# A nanobody against a Rhodobacterales monooxygenase

The target is a protein from Rhodobacterales annotated as an antibiotic biosynthesis monooxygenase; the sequence used may represent a single domain.

Target sequence: MIYLVAMHRAHPGCEGVLKQSLVALIAPTRAEAGCIRYELHEARGHPGRFLFYEVWETQAHLDAHAASAHLAAYNETSRDWIAATELLPLDFVA

Its site has two parts. A helical surface running from Ala60 to Arg79 is rich in alanines, with polar residues such as Asp63 and Glu76 among them. Beside it lie Met7 and a strand running from Thr85 to Pro89.

The binder is a nanobody of 125 residues, numbered sequentially along the chain rather than by an antibody scheme.

Starting binder: QVQLVETGGGLVQAGGSLRLSCAASGRTSGIHIYAWFRQAPGTEREFVALISRYGSTSYADSVKGRFVISRDNDKNMAYLQMNSLKSEDTAIYYCGAVEYTPSRRPGYYIFNQYWGQGTQVTVSS

Here is the predicted structure of the unmutated complex.
């Protein structure tokens, strides 16, 4: 099991268009082999600060997601709207 | 700040073979994944194969048993050996790379994707 969070922060004024683009990733990502969880949250009181909580069965499945066509299309479309994207790998505790 | 250049495309008869090469330049030490995609006119890019820095591979069902991806980390190269080619393999083939670099925040990483310009593969019957 591979656990991570992916954080996306929009440039000021781009919060809505980035949100739409992130929501559009959900269905194709959940259809990928090995996708256990793929959940989008927005930080309370901080529009434009988004978090995906992700659980993948294996590293190979996460690698395939990282190289997926829908993620590539998202990155191309949203490049100018994103101020920052960061990943935090997690260990399961309880 | 990674550039990818594909070579080795061309015209080949059905049943033939081609070997595509992808040369990476720039800051290449952080490349975790090389991948190949292809795109025929009027379609979306289609995943073909990937290889991780640890040698783990994945293939699209349409190419399993016919295509072999490999990489040479010392030369910053990825390769796609394409055997038993069919007319439906005709496409522009793109090399992709995925890099994870440390963020300023300890324990966090920045995700980067890079794409080459593509190389045409045409399979004639």
């Amino acid at each position: 099991m591979i656990y991570l969070v992916a954080m996306h922060r929009a440039h000021p004024g781009c919060e809505g268009v980035l949100k739409q683009s992130l929501v559009a990733l959900i269905a194709p990502t959940r259809a990928e082999a090995g996708c256990i969880r793929y959940e989008l949250h927005e930080a309370r009181g901080h529009p434009g600060r988004f978090l995906f909580y992700e659980v993948w069965e294996t590293q190979a499945h996460l690698d395939a997601h990282a190289a997926s066509a829908h993620l590539a299309a998202y990155n191309e479309t949203s490049r100018d709207w994103i101020a920052a994207t960061e990943l935090l790998p997690l260990d399961f505790v309880a | 700040q990674v550039q990818l250049v594909e070579t080795g495309g061309g015209l080949v008869q059905a049943g033939g073979s081609l070997r595509l090469s992808c040369a990476a330049s720039g800051r290449t030490s952080g490349i975790h994944i090389y991948a190949w995609f292809r795109q025929a006119p009027g379609t979306e890019r289609e995943f073909v194969a990937l290889i991780s820095r640890y040698g783990s591979t994945s293939y699209a069902d349409s190419v399993k048993g016919r295509f072999v991806i490999s990489r040479d980390n010392d030369k910053n190269m990825a390769y796609l050996q394409m055997n038993s080619l069919k007319s439906e393999d005709t496409a522009i083939y793109y090399c992709g790379a995925v890099e994870y670099t440390p963020s300023r925040r300890p324990g966090y990483y920045i995700f980067n994707q890079y794409w080459g310009q593509g190389t045409q593969v045409t399979v004639s019957s």

None of these binders has been made or assayed, and all structures and binding effects are predictions. Each variant mutates the binder and is compared with the reference, the best design up to that point.

## CDR3 at Leu87

The first variant is Tyr100→Trp, at a CDR3 residue that rests against target Leu87. It underperforms in silico. Tryptophan still meets Leu87, but binder Gln113 loses contact with target Ala72, so the larger ring may disturb how the loop sits.

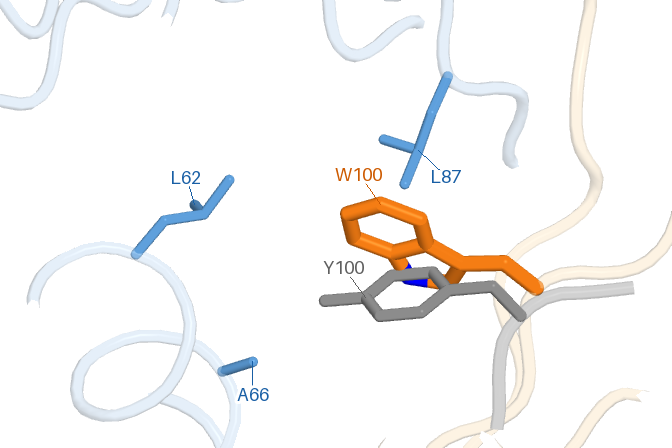
Tyr100→Trp near target Leu62, Ala66 and Leu87, with the old side chain in gray, the new in orange and target residues in blue. Throughout, dashed lines are the polar contacts of just the one model drawn; some don't hold up in repeat predictions, and the text doesn't count them.

Tyr100→Arg/Tyr109→Trp revisits that position and adds CDR3's Tyr109, which lies on target Pro89 and forms a backbone hydrogen bond with Leu87. The pair is predicted to be severely damaging. No reliable pose emerges, though placing a charge against leucine is a plausible cause.

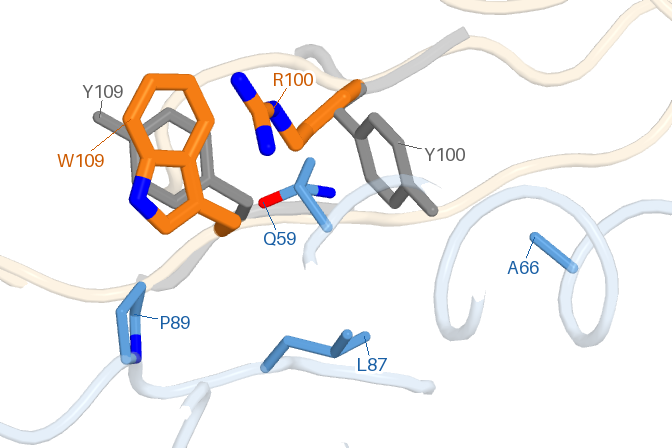
Tyr100→Arg/Tyr109→Trp with target Gln59, Ala66, Leu87 and Pro89.

## The helical face and the Met7 patch

In Leu50→Phe/Tyr108→Phe, the CDR2 leucine starts against target Asp63 and Ala64, and the CDR3 tyrosine against Met7 and Leu88. This variant is predicted to bind better and becomes the reference. Both phenylalanines keep those partners, with Phe50 also reaching Ala67 and Phe108 reaching Glu86, although binder Val98 and Gln113 loosen from Ala66. Broader nonpolar contact may explain the gain, which cannot be assigned to either mutation alone.

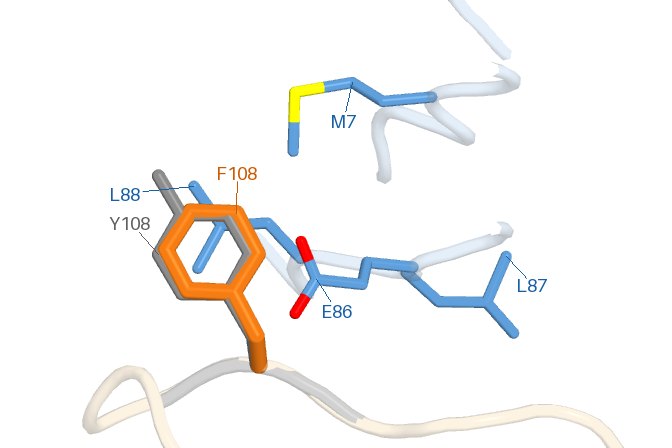
Tyr108→Phe with target Met7, Glu86, Leu87 and Leu88.

Val98→Ile alters a CDR3 residue that now only grazes target Ala66. The modelled interaction gets stronger, and Ile98 is carried forward. Isoleucine sits firmly against Ala66, its extra carbon probably closing a small gap while preserving valine's branching near the backbone.

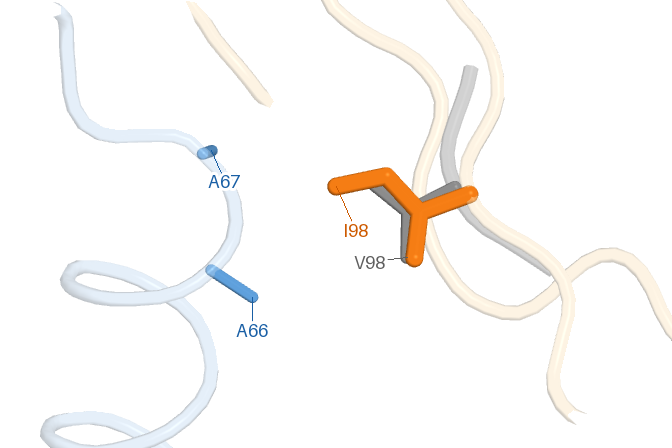
Val98→Ile with target Ala66 and Ala67.

## The strand edge and neighbouring loops

Tyr54→Asp/Arg105→Asn/Tyr109→Trp combines a CDR2 residue lacking a stable partner, a CDR3 arginine salt-bridged to target Glu86, and the tyrosine on Leu87 and Pro89. The variant is predicted to bind worse. Asp54 finds no partner, Asn105 hydrogen-bonds to Glu86, and Trp109 retains the tyrosine's contacts. Shifting the binder's charge toward negative may be unhelpful at a site bearing acidic residues.

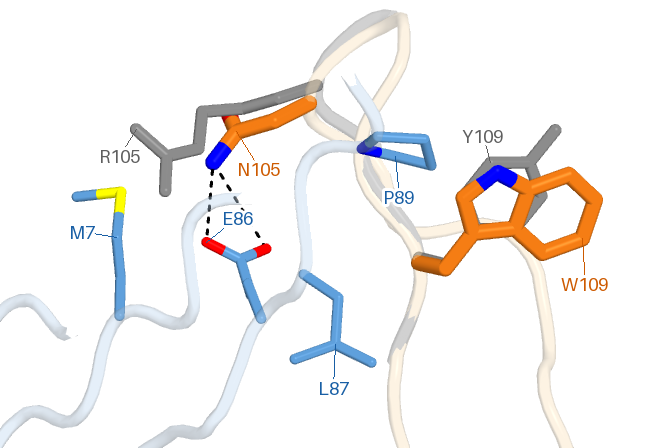
Arg105→Asn and Tyr109→Trp with target Met7, Glu86, Leu87 and Pro89.

Ile33→Asn/Tyr100→Met/Gly107→Val replaces a CDR1 contact with target Asp63, the ring on Leu87, and a CDR3 glycine that skims Leu87 through Pro89. It underperforms badly in silico. Without a dependable pose the cause is uncertain, but valine could restrict a loop that needs glycine's flexibility.

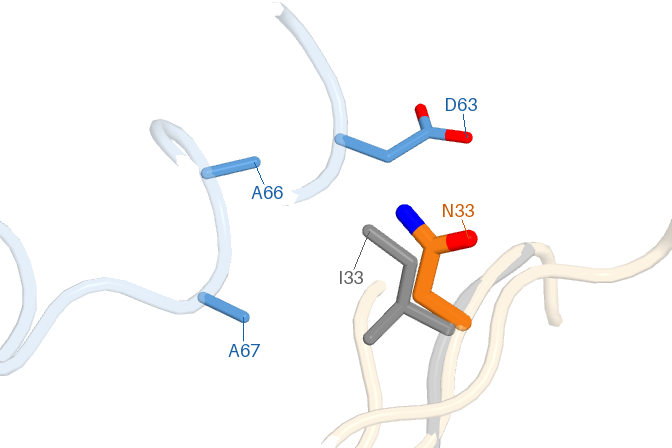
Ile33→Asn, laid onto the reference pose, with target Asp63, Ala66 and Ala67.

Arg105→Asn alone tests the salt bridge to target Glu86. It is predicted to be tolerated, and the reference stands. Asparagine supplies a hydrogen bond instead, suggesting that a neutral polar partner suffices here.

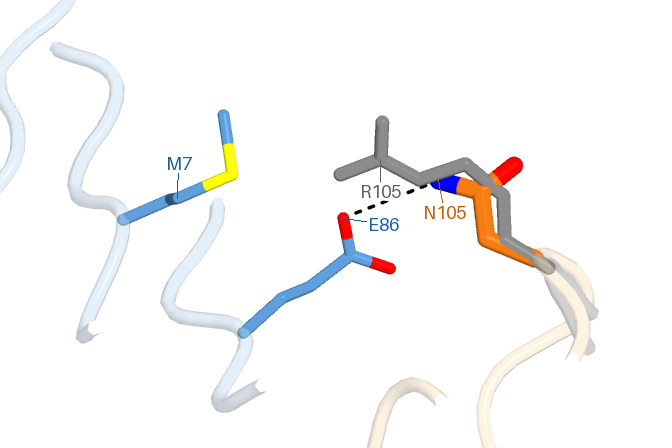
Arg105→Asn with target Met7 and Glu86.

Tyr109→Trp alone enlarges the ring on target Pro89, beside the backbone bond to Leu87. The modelled interaction is essentially unchanged, so tyrosine stays. Both contacts survive, as might be expected when one flat ring replaces another against proline. With Asn105 and Trp109 each neutral, the loss in their triple variant points to Asp54 or to the combination.

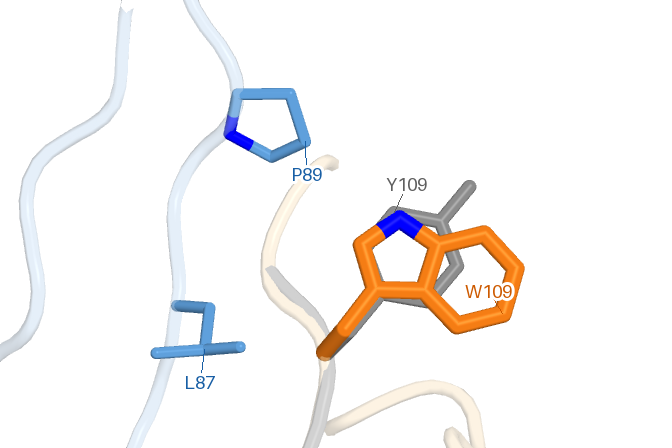
Tyr109→Trp with target Leu87 and Pro89.

## Around Asp63

His32→Lys/Phe50→Met/Phe111→Thr changes CDR1's hydrogen bond to target Asp63, the ring over Asp63, Ala64 and Ala67, and a CDR3 residue loosely touching both helix and strand. The modelled interaction gets much weaker. The pose shifts: Lys32 has no lasting partner, Met50 meets Ala67 and Ala72, and Thr111 pairs its backbone with Thr85. Binder Ile98 leaves Ala66, while framework Arg45 approaches target Arg79. Lost packing and like-charge repulsion may outweigh the new contacts.

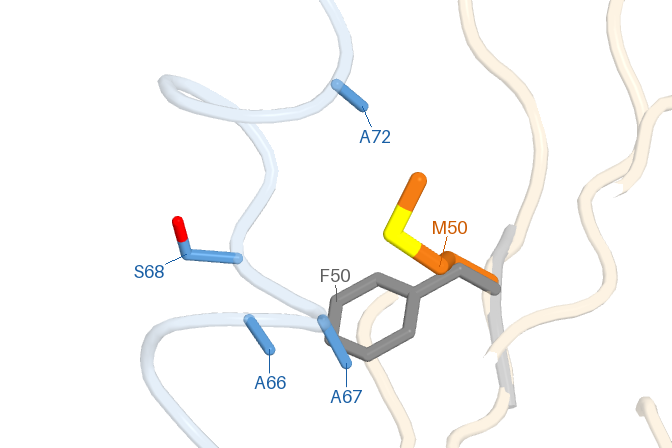
Phe50→Met with target Ala66, Ala67, Ser68 and Ala72, the reference binder laid onto the new pose.

His32→Asp changes only the residue hydrogen-bonded to target Asp63. It performs about as well as the reference in silico and is not kept. Asp32 makes no persistent contact, which implies that the histidine's bond contributes little.

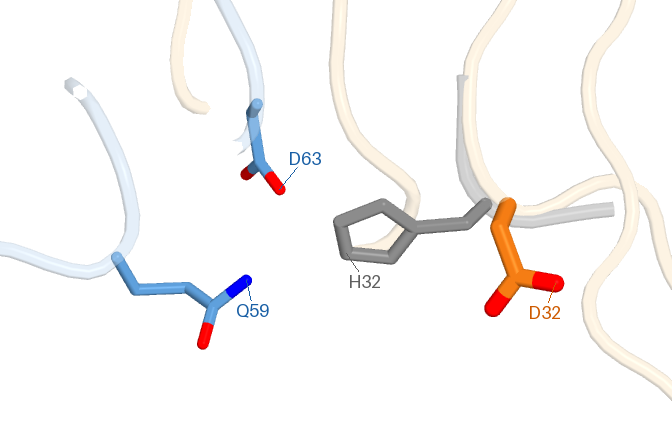
His32→Asp with target Gln59 and Asp63.

Phe50→Tyr adds a hydroxyl to the ring covering target Asp63, Ala64 and Ala67. The mutation is predicted to be tolerated, and phenylalanine remains. Tyrosine keeps the packing and hydrogen-bonds to the Ala60 backbone, a bond that perhaps only repays the cost of removing water from the hydroxyl.

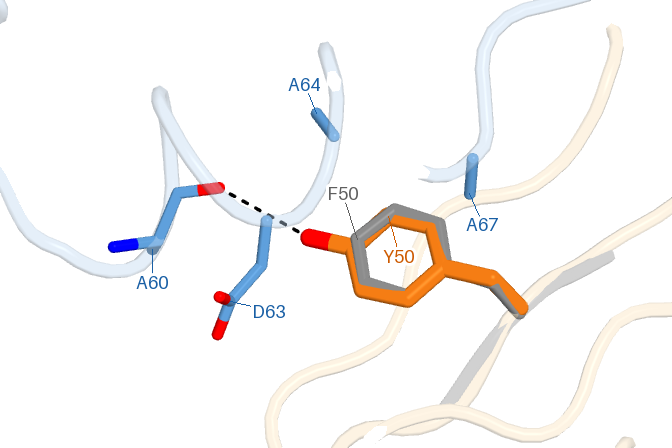
Phe50→Tyr with target Ala60, Asp63, Ala64 and Ala67.

## Side chains along helix and strand

Ile98→Leu/Phe108→Val/Tyr109→Leu alters the residues on target Ala66, on Met7 and Leu88, and on Leu87 and Pro89, respectively. The set is predicted to be damaging. Leu98 spans Ala66 and Ala67 and Leu109 keeps the old partners, but Val108 touches only Glu86, and binder Ser103 loses its hydrogen bond to that glutamate. Valine may be too short to cover the Met7 patch.

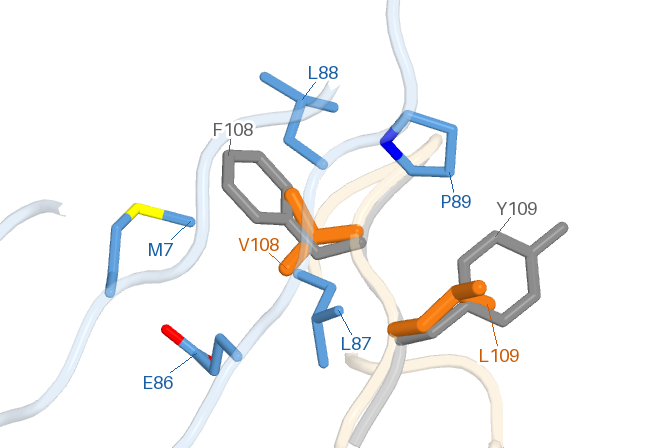
Phe108→Val and Tyr109→Leu with target Met7 and Glu86 through Pro89.

Phe50→Leu/Tyr109→Leu replaces the ring over target Asp63, Ala64 and Ala67 and the ring on Pro89. This variant underperforms in silico. Leu50 no longer reaches Ala67, while Leu109 still meets Pro89 and bonds to Leu87. In this pose, leucine probably offers less contact surface than a ring at one or both positions.

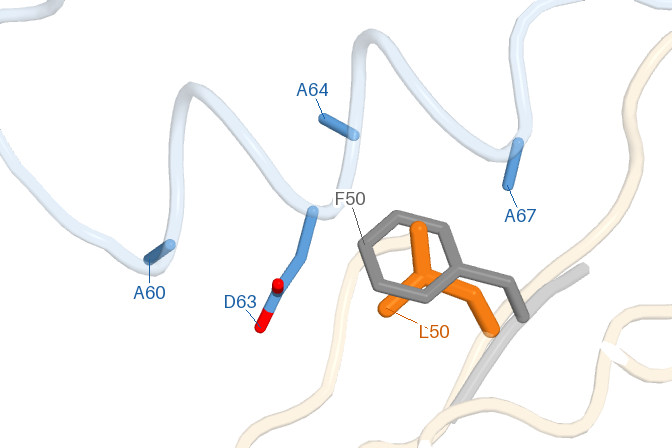
Phe50→Leu with target Ala60, Asp63, Ala64 and Ala67.

Arg104→Ser/Tyr109→Trp pairs a CDR3 arginine that has no regular partner with the tyrosine on target Leu87 and Pro89. Predicted binding holds level, and neither mutation is retained. Ser104 is also unengaged and Trp109 preserves the strand contacts, so the charge at 104 appears dispensable.

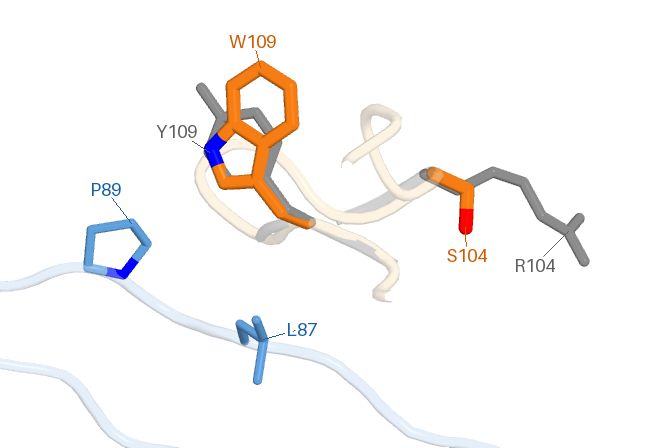
Arg104→Ser/Tyr109→Trp with target Leu87 and Pro89.

Ser56→Gly/Arg105→Gln/Ile110→Thr involves a CDR2 serine just touching target Ala60, the salt bridge to Glu86, and a CDR3 residue brushing Thr85. The variant is predicted to bind worse. Thr110 still brushes Thr85, but Gly56 and Gln105 have no stable contacts. Unlike asparagine, glutamine fails to engage Glu86, which may account for part of the loss.

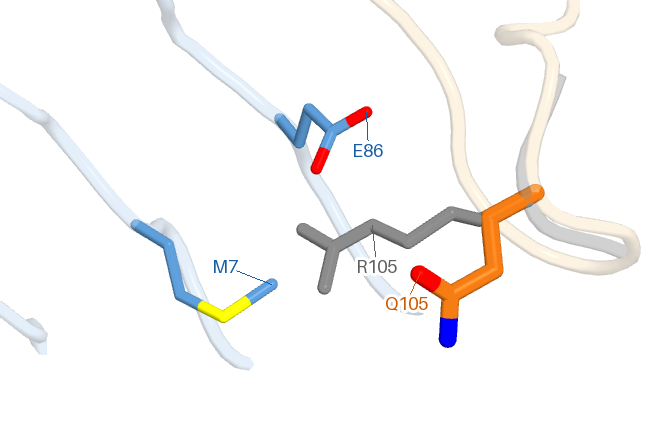
Arg105→Gln with target Met7 and Glu86.

His32→Pro/Ile98→Pro changes the residues bonded to target Asp63 and seated on Ala66. The modelled interaction weakens sharply. Pro32 has no firm partner, Pro98 touches Ala66 and Ala67, and binder Gln113 loses its hydrogen bond to Asn75. These changes hardly explain so large a drop; proline's rigid backbone and missing amide hydrogen may strain the binder itself.

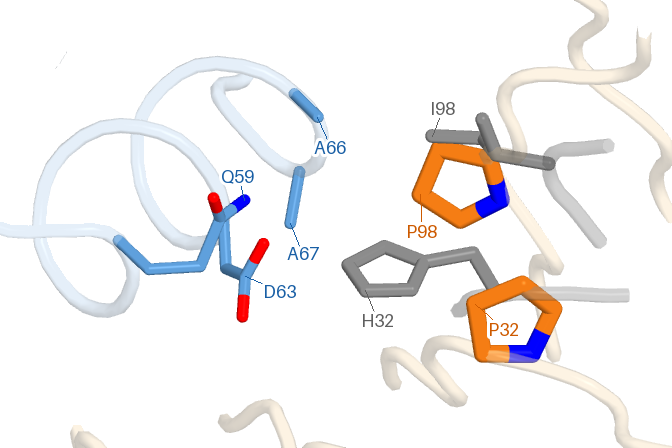
His32→Pro/Ile98→Pro with target Gln59, Asp63, Ala66 and Ala67.

## Around Ala67 and Ser68

Ala35→Leu/Phe50→Ser/Tyr109→Trp combines a CDR1 alanine without a steady partner, the ring over target Asp63, Ala64 and Ala67, and the tyrosine on Leu87 and Pro89. It outperforms the reference in silico and replaces it.

The binder settles into a shifted pose. Ser50 hydrogen-bonds to the Ala67 backbone, Leu35 lightly touches Ala72, and Trp109 holds its strand contacts. Binder His32 and Ile33 release Asp63, with Ile33 moving to Ala66, while framework Phe37 trades Ala69 for Ala73 and Glu76. A small residue at 50 may allow a seating that a ring obstructs. Since Trp109 was neutral alone, the gain probably involves positions 35 and 50, whose effects are not separated.

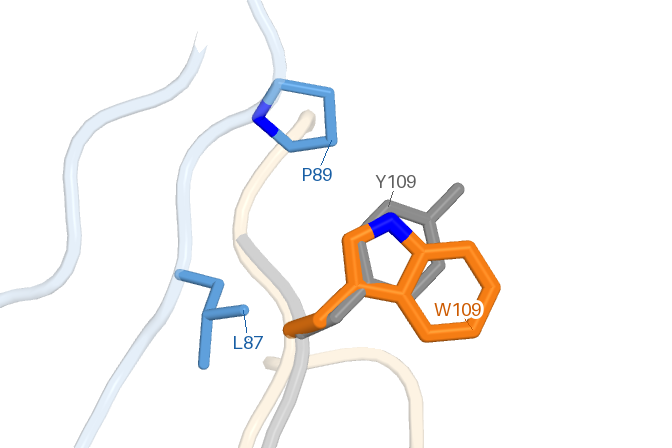
Tyr109→Trp with target Leu87 and Pro89.

Ser58→Leu replaces a CDR2 serine that hydrogen-bonds to the target's Ala67 backbone and lies against Ser68. It is predicted to bind far worse. Leu58 meets Ala64 instead, and the pose moves again, taking binder Ile33 off Ala66 and Phe37 off Ala73 and Glu76. Leucine cannot supply the side-chain hydrogen bond, and its bulk probably displaces the binder.

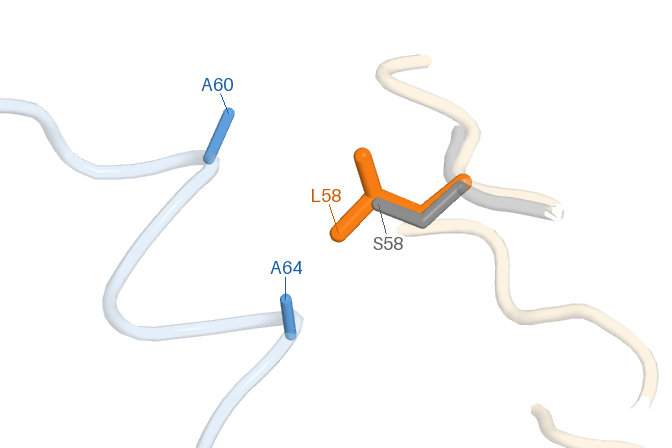
Ser58→Leu with target Ala60 and Ala64, the reference binder laid onto the new pose.

## The whole interface

The best design carries Ala35→Leu/Phe50→Ser/Val98→Ile/Tyr108→Phe/Tyr109→Trp. It is predicted to bind far better than the starting nanobody, with a confidently modelled interface.

Final binder: QVQLVETGGGLVQAGGSLRLSCAASGRTSGIHIYLWFRQAPGTEREFVASISRYGSTSYADSVKGRFVISRDNDKNMAYLQMNSLKSEDTAIYYCGAIEYTPSRRPGFWIFNQYWGQGTQVTVSS

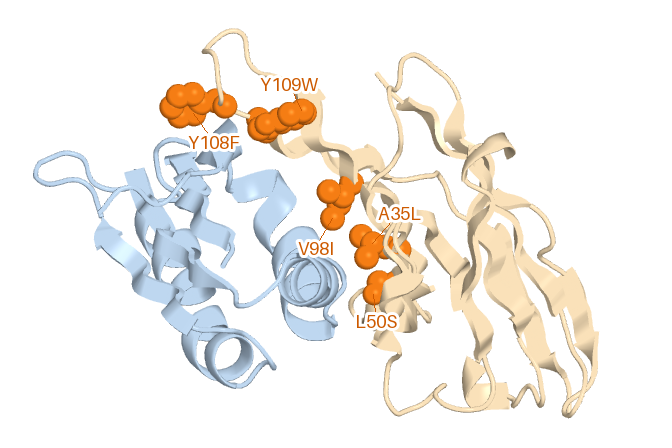
The final complex, with the target in pale blue, the binder in pale orange and side chains that differ from the start as orange spheres.

Along the target's strand, the predictions favor aromatic binder residues: tyrosine at 100 on Leu87, phenylalanine at 108 on Met7 and Leu88, and tyrosine or tryptophan at 109 on Pro89. Backbone bonds from binder 109 and 111 to Leu87 and Thr85 hold the loop alongside. Target Glu86 is met by Ser103 and a hydrogen-bond donor at 105, where arginine or asparagine serves.

On the helical face, the favored pose has binder Ser50 and Ser58 bonding to the Ala67 backbone, and Ser52 and Ser56 bonding to Asp63. Binder Ile33, Phe37 and Phe47 cover the target's alanines, and Arg45 forms a salt bridge with Glu76 despite the nearby Arg79. Isoleucine is preferred to valine at 98, though that advantage was computed before the pose shifted.

The predictions argue most directly against leucine at binder position 58 and tryptophan at 100. Evidence from combined mutations also discourages prolines at 32 and 98, replacing the rings at 100, 108 and 109 with nonaromatic residues, and leaving target Glu86 without a partner at 105.